The target is a bacterial GNAT family N-acetyltransferase.

Target sequence: MTEQISLRPATMADAECLLAWRNDEGTRLSSHTSEMIEMADHLNWLRASLSREDRHLYIAEQNHQAVGTVRADLAAGKWTLSWTVAPEARGKGVAHQMLNGIIKELNSPLLAEVKVGNIASMKVAERAGFILEKEDGGVLFYGHTGVSPG

Starting nanobody, numbered sequentially along the chain: QVKLEESGGGSVQAGGSLRLSCAASGHIYRPTTMGWFRQVPGKEREGVARITSGLGLAWYADSVRDRFTISQDNAKNTVYLQMNSLKLEDTAIYYCTLLALLSPGDDTLEKVWGQGTQVTVSS

All structures and outcomes here come from computer predictions, and none was measured in a lab.

What does R30S+S53F+L109I do to the starting design?

Result: The variant is a poorer predicted binder. In CDR1, Arg30 hydrogen-bonds to the target backbone at Asn107, Thr145 and Gly146, while the much shorter serine reaches only Asn107. In CDR2, Phe53 gives up serine's hydrogen bonds to the target's Glu105. Ile109, in CDR3, keeps its backbone bond to the target's Gly77, so the other two substitutions look more costly, though none is tested alone.

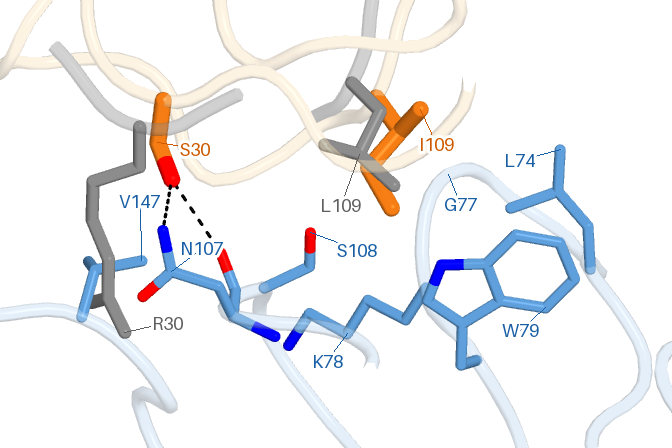
L109I and R30S near target Gly77, Trp79 and Asn107, with old side chains in gray, new ones in orange and target residues in blue. The close-ups each come from a single predicted structure, whose polar contacts are dashed; the text follows the consensus of the predictions, so the two can differ.

How does L99P+L109I fare in CDR3?

Result: This pair is expected to reduce affinity sharply. The binder's Leu99 packs against Leu74 and Trp79, two hydrophobic strand residues of the target. Proline reaches neither, and Ile109 also lacks the Trp79 contact that leucine made. Uncovering this patch is a plausible cause, and proline may also constrain the loop.

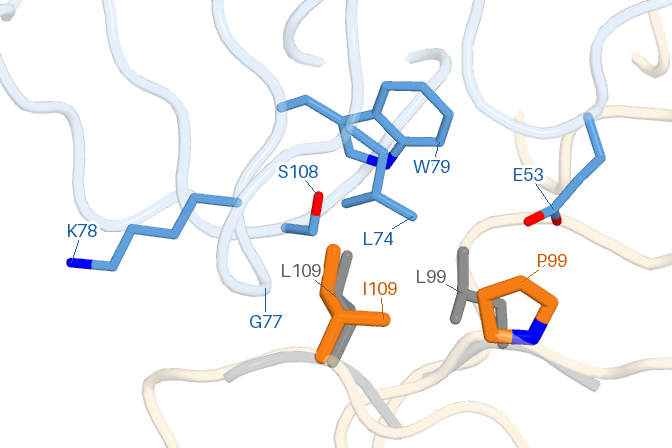
L109I and L99P beside target Leu74, Gly77 and Trp79.

What happens with P31Q+L57W+K111Y, one substitution in each CDR?

Result: Predicted binding is poorer. Gln31 keeps proline's backbone hydrogen bond to the target's Asn107. The bulky Trp57 still lies against target Leu7, Tyr58 and Glu105, but loses leucine's contact with Pro9 and its backbone bond to Glu105. Neutral Tyr111 cannot replace lysine's salt bridge to the target's Glu53. Either loss could matter.

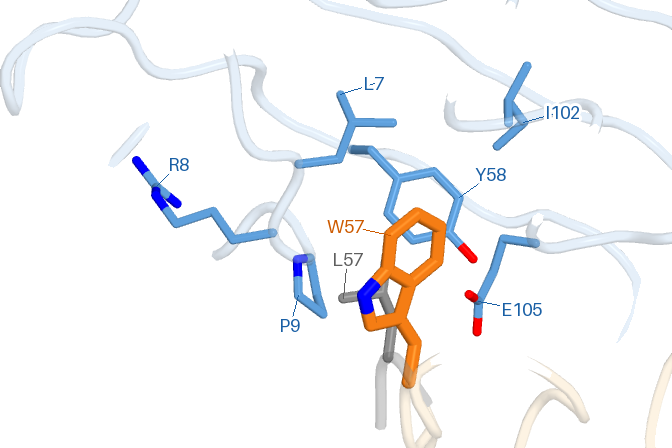
L57W among target Leu7, Pro9, Tyr58 and Glu105.

How does CDR2 respond to S53A+W59F?

Result: The pair makes a better predicted binder and becomes the parent sequence, the design that further substitutions build on. Trp59 offered a hydrogen bond to the backbone of the target's Leu50. Phe59 instead packs against target Pro9, His56, Leu57 and Tyr58, suggesting that the smaller, nonpolar ring settles better onto these strands. Ala53 keeps the backbone-to-backbone bond with the target's Glu105 but lacks serine's additional bond.

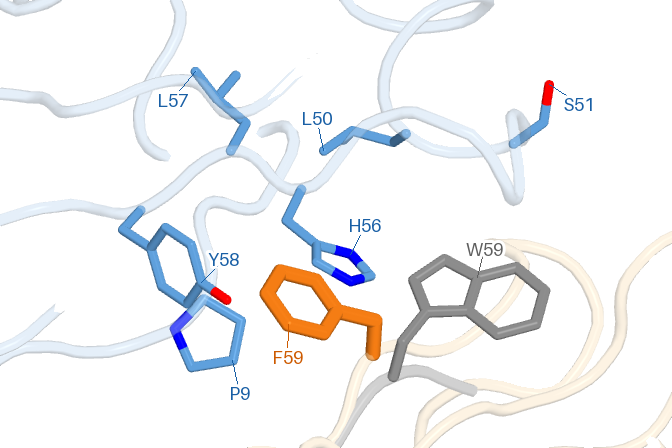
W59F beside target Pro9, His56, Leu57 and Tyr58.

What if A53S puts the serine back?

Result: The reversal is expected to enhance affinity and is carried forward. The contacts do not readily explain why: Ser53 now only grazes the target's Glu105, and although the binder's Leu55 gains packing on target Leu7 and Glu105, other CDR2 contacts disappear. The parent sequence now differs from the start only by W59F, so phenylalanine earns the credit for the previous round's gain.

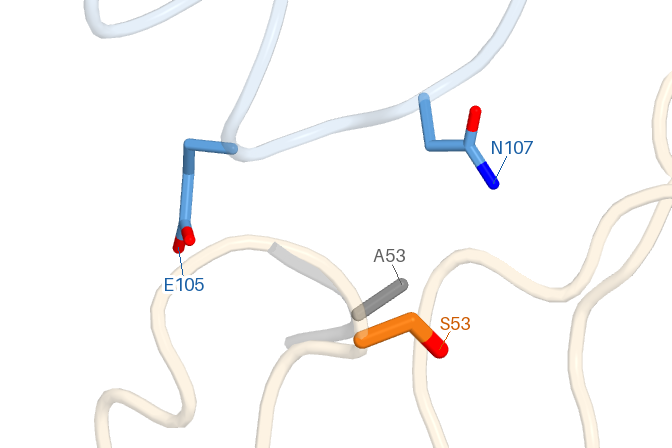
A53S near target Glu105 and Asn107.

Next, what is the effect of A58L+F59H in CDR2?

Result: This is a much poorer predicted binder, and it docks differently. Ala58 made little contact, but Phe59 rested on target Pro9, His56 and Tyr58. In the new pose, His59 lies against the target's Ala40 and Leu58 brushes its Asn44. A more polar ring may hold the original patch less well, although the added bulk at binder position 58 could also be responsible.

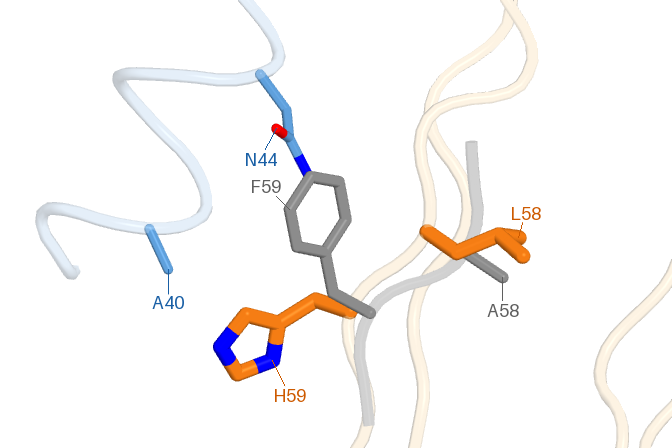
F59H and A58L near target Ala40 and Asn44, with the old binder laid onto the new pose.

What does R50G do on its own?

Result: Affinity is expected to fall steeply, and the complex can no longer be modelled with confidence. Arg50 in CDR2 forms a salt bridge with the target's Glu53, hydrogen-bonds to its Arg52 and Arg55 backbone, and both packs and bonds with its His56. Glycine has no side chain to do any of this, which points to the arginine as an anchor.

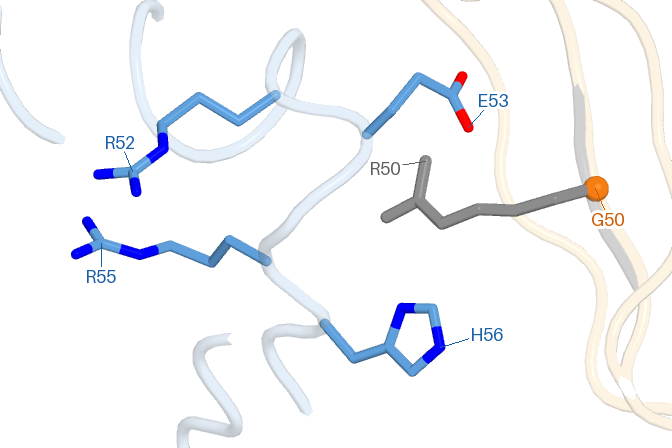
R50G near target Arg52, Glu53, Arg55 and His56, with the variant laid onto the earlier design's pose.

Where does T32Y+T52R+F59L lead?

Result: It gives a poorer predicted binder with a different pose. Thr32 in CDR1 hydrogen-bonded to the target's Trp79 and Leu106 backbone, whereas the large Tyr32 finds no consistent partner. The binder's new Arg52 abandons threonine's partner, target Glu105, for the backbone of target Arg52 and Arg55. Leu59 leaves the patch that phenylalanine covered. With three sites disturbed, the blame cannot be divided.

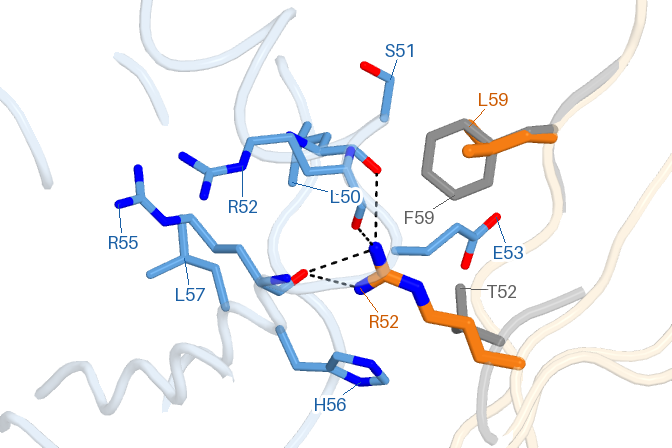
T52R and F59L near target Leu50, Arg52, Arg55 and His56, with the old binder laid onto the new pose.

How about L55I+F59W, both in CDR2?

Result: The expected drop in affinity is large, and no reliable pose emerges. In the parent sequence, Leu55 packs on target Leu7 and Glu105 and bonds to Glu105 through its backbone. Restoring Trp59 undoes an earlier gain, but the starting design formed a defined interface with it. That casts suspicion on Ile55, whose branching next to the backbone may suit this turn poorly.

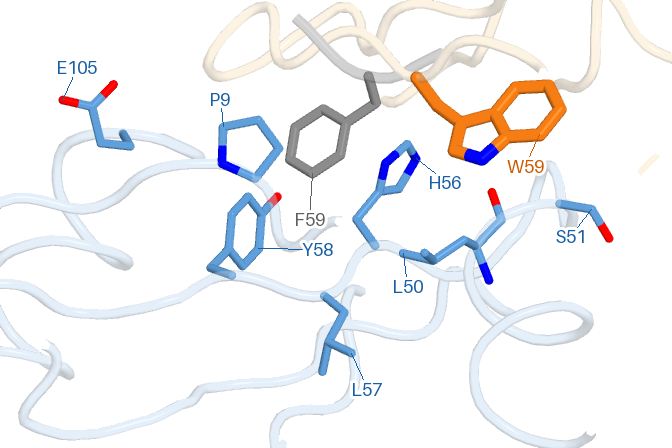
F59W with target Pro9, His56, Leu57 and Tyr58.

What does T32P change in CDR1?

Result: Proline here makes a poorer predicted binder. It has neither a hydroxyl nor a backbone NH, and threonine's hydrogen bonds to target Trp79 and Leu106 vanish. The neighbouring Arg30 and Pro31 also lose bonds, to target Gly146 and Asn107 respectively. A few new CDR2 contacts apparently fail to compensate.

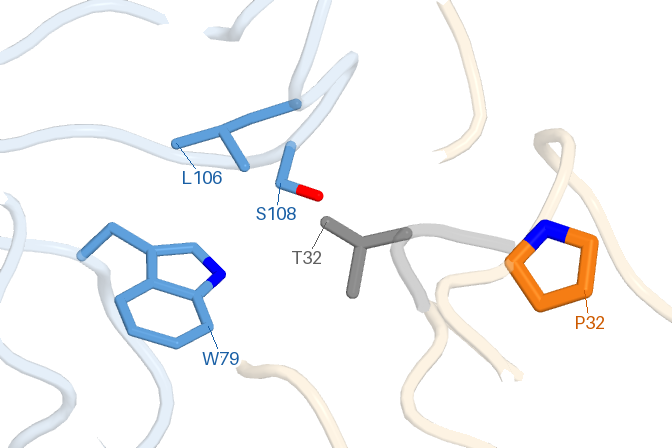
T32P near target Trp79, Leu106 and Ser108.

How does P31I+T32S+T52G compare?

Result: This combination is expected to enhance affinity, and it becomes the parent sequence. Ile31 keeps the backbone bond to the target's Asn107, and Ser32 preserves both of threonine's hydrogen bonds. Gly52 trades threonine's contacts with target Glu105 for a backbone bond, and the binder's Ser53 and Gly56 gain backbone bonds to that same residue. Removing a side chain may let CDR2 wrap more closely around the end of this target helix, though the three substitutions cannot be separated.

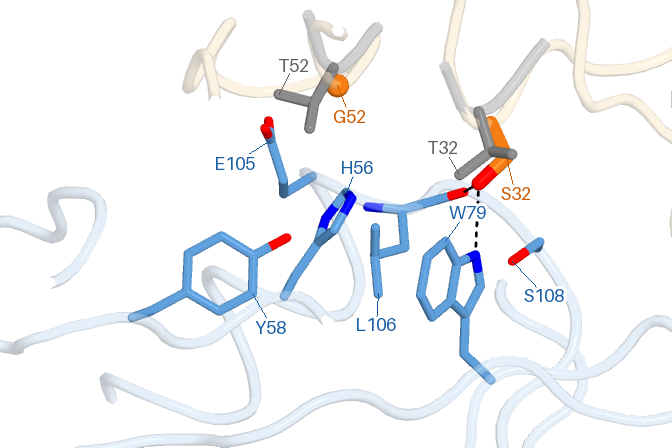
T32S and T52G near target Trp79, Glu105 and Leu106.

What comes of S32N+S53T+T108R?

Result: The variant is a poorer predicted binder. Asn32 retains serine's bonds, but Thr53 loses the backbone pairing with target Glu105, and the binder's Ile31 and Gly52 each lose a backbone bond too. In CDR3, Arg108 keeps threonine's packing on target Gly77 and adds a bond to the backbone of Ala76. It also brings positive charge close to the target's Lys78, and repulsion may offset that gain.

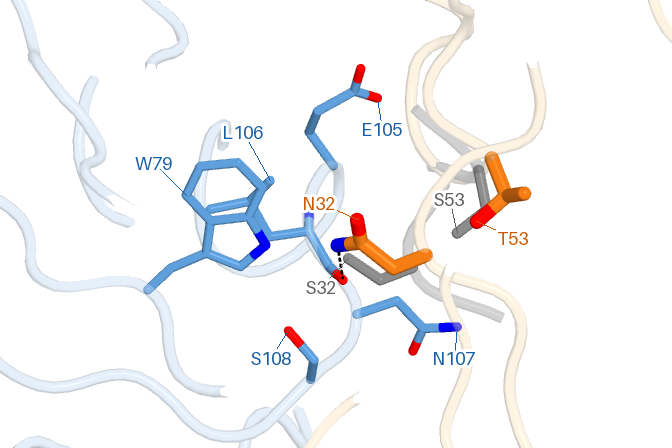
S32N and S53T near target Trp79, Glu105, Leu106 and Asn107.

What is the effect of R30K+L57I+L109E?

Result: Predicted affinity is greatly reduced, and the pose shifts. Lys30 keeps arginine's charge but not its hydrogen bonds to target Asn107 and Gly146. Ile57, like tryptophan earlier, misses the target's Pro9. Glu109 gains bonds to target Trp79 and Ser108 but loses leucine's packing on Gly77, and placing a charge near this hydrophobic patch may be costly.

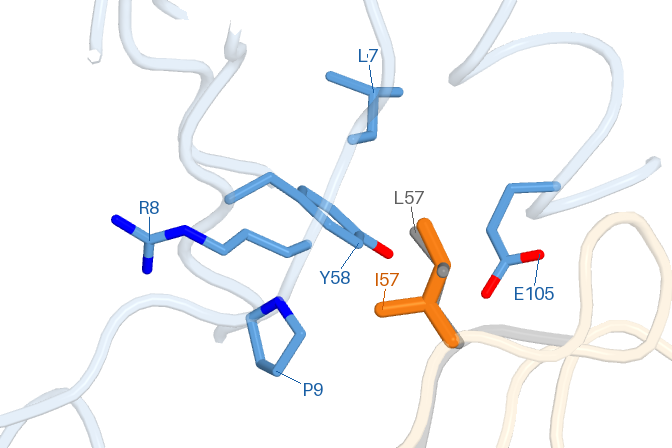
L57I among target Leu7, Pro9, Tyr58 and Glu105.

How does L55H fare alone?

Result: Histidine is expected to reduce affinity. Leu55 lies along a target helix, touching Gly101, Lys104 and Glu105. His55 keeps the latter two but loses Gly101, and the binder's Gly52 loses its bond to Glu105. The flat, polar ring probably fits this surface less snugly than leucine.

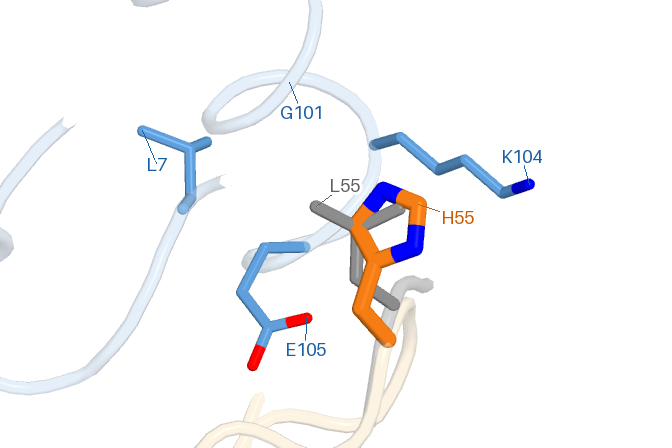
L55H beside target Gly101, Lys104 and Glu105.

What does G52H+L101S+L109Y do?

Result: The outcome is a much poorer predicted binder. His52 packs on target His56, Glu105 and Leu106 but forfeits glycine's backbone bond to Glu105. In CDR3, the small Ser101 loses leucine's contact with the target's Pro109, while Tyr109 keeps the backbone bond to target Gly77 and shifts its packing toward Trp79. CDR1 also loses bonds to target Leu106 and Asn107, so the added bulk may be displacing neighbouring loops.

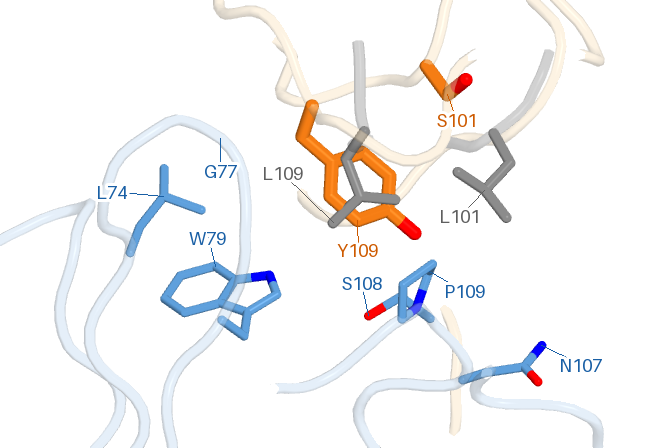
L109Y and L101S near target Gly77, Trp79, Ser108 and Pro109.

The best design overall carries P31I+T32S+T52G+W59F. It is a far better predicted binder than the start, with a confidently modelled interface.

Final sequence: QVKLEESGGGSVQAGGSLRLSCAASGHIYRISTMGWFRQVPGKEREGVARIGSGLGLAFYADSVRDRFTISQDNAKNTVYLQMNSLKLEDTAIYYCTLLALLSPGDDTLEKVWGQGTQVTVSS

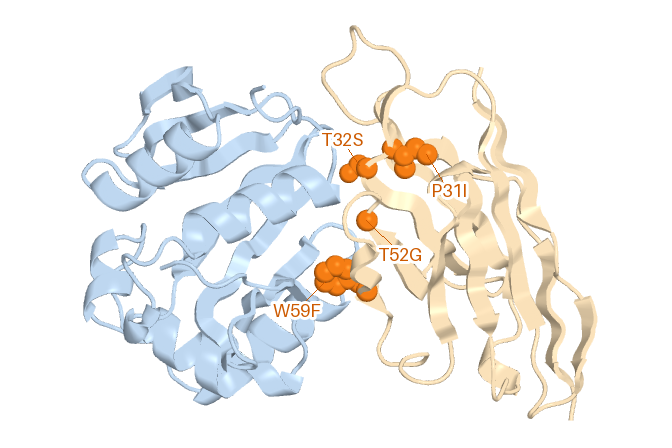
The final complex, with the target in pale blue, the binder in pale orange and side chains that differ from the start as orange spheres.

For this target, the predictions favor a CDR2 whose backbone, from binder positions 52 to 57, hydrogen-bonds around the target's Glu105, with glycine at 52 and serine at 53. On the binder, Arg50 supplies a long, positive side chain for target Glu53, Phe59 covers target Pro9, His56 and Tyr58, and leucines at 55 and 57 fit the adjacent helix and strands. CDR1 does best with arginine at 30 reaching target Asn107 and Gly146, and a small hydroxyl side chain at 32 for Trp79 and Leu106. In CDR3, leucines at 99, 101 and 109 cover target Leu74 and Trp79, Pro109, and Gly77 respectively, while Asp107 pairs with target Lys78.

The clearest things to avoid, each tested singly, are removing the binder's Arg50, proline at 32 and histidine at 55. Combined substitutions also suggest caution with bulk at binder positions 52 and 53, proline at 99, polar replacements for Phe59 or the CDR3 leucines, and positive charge beside the target's Lys78.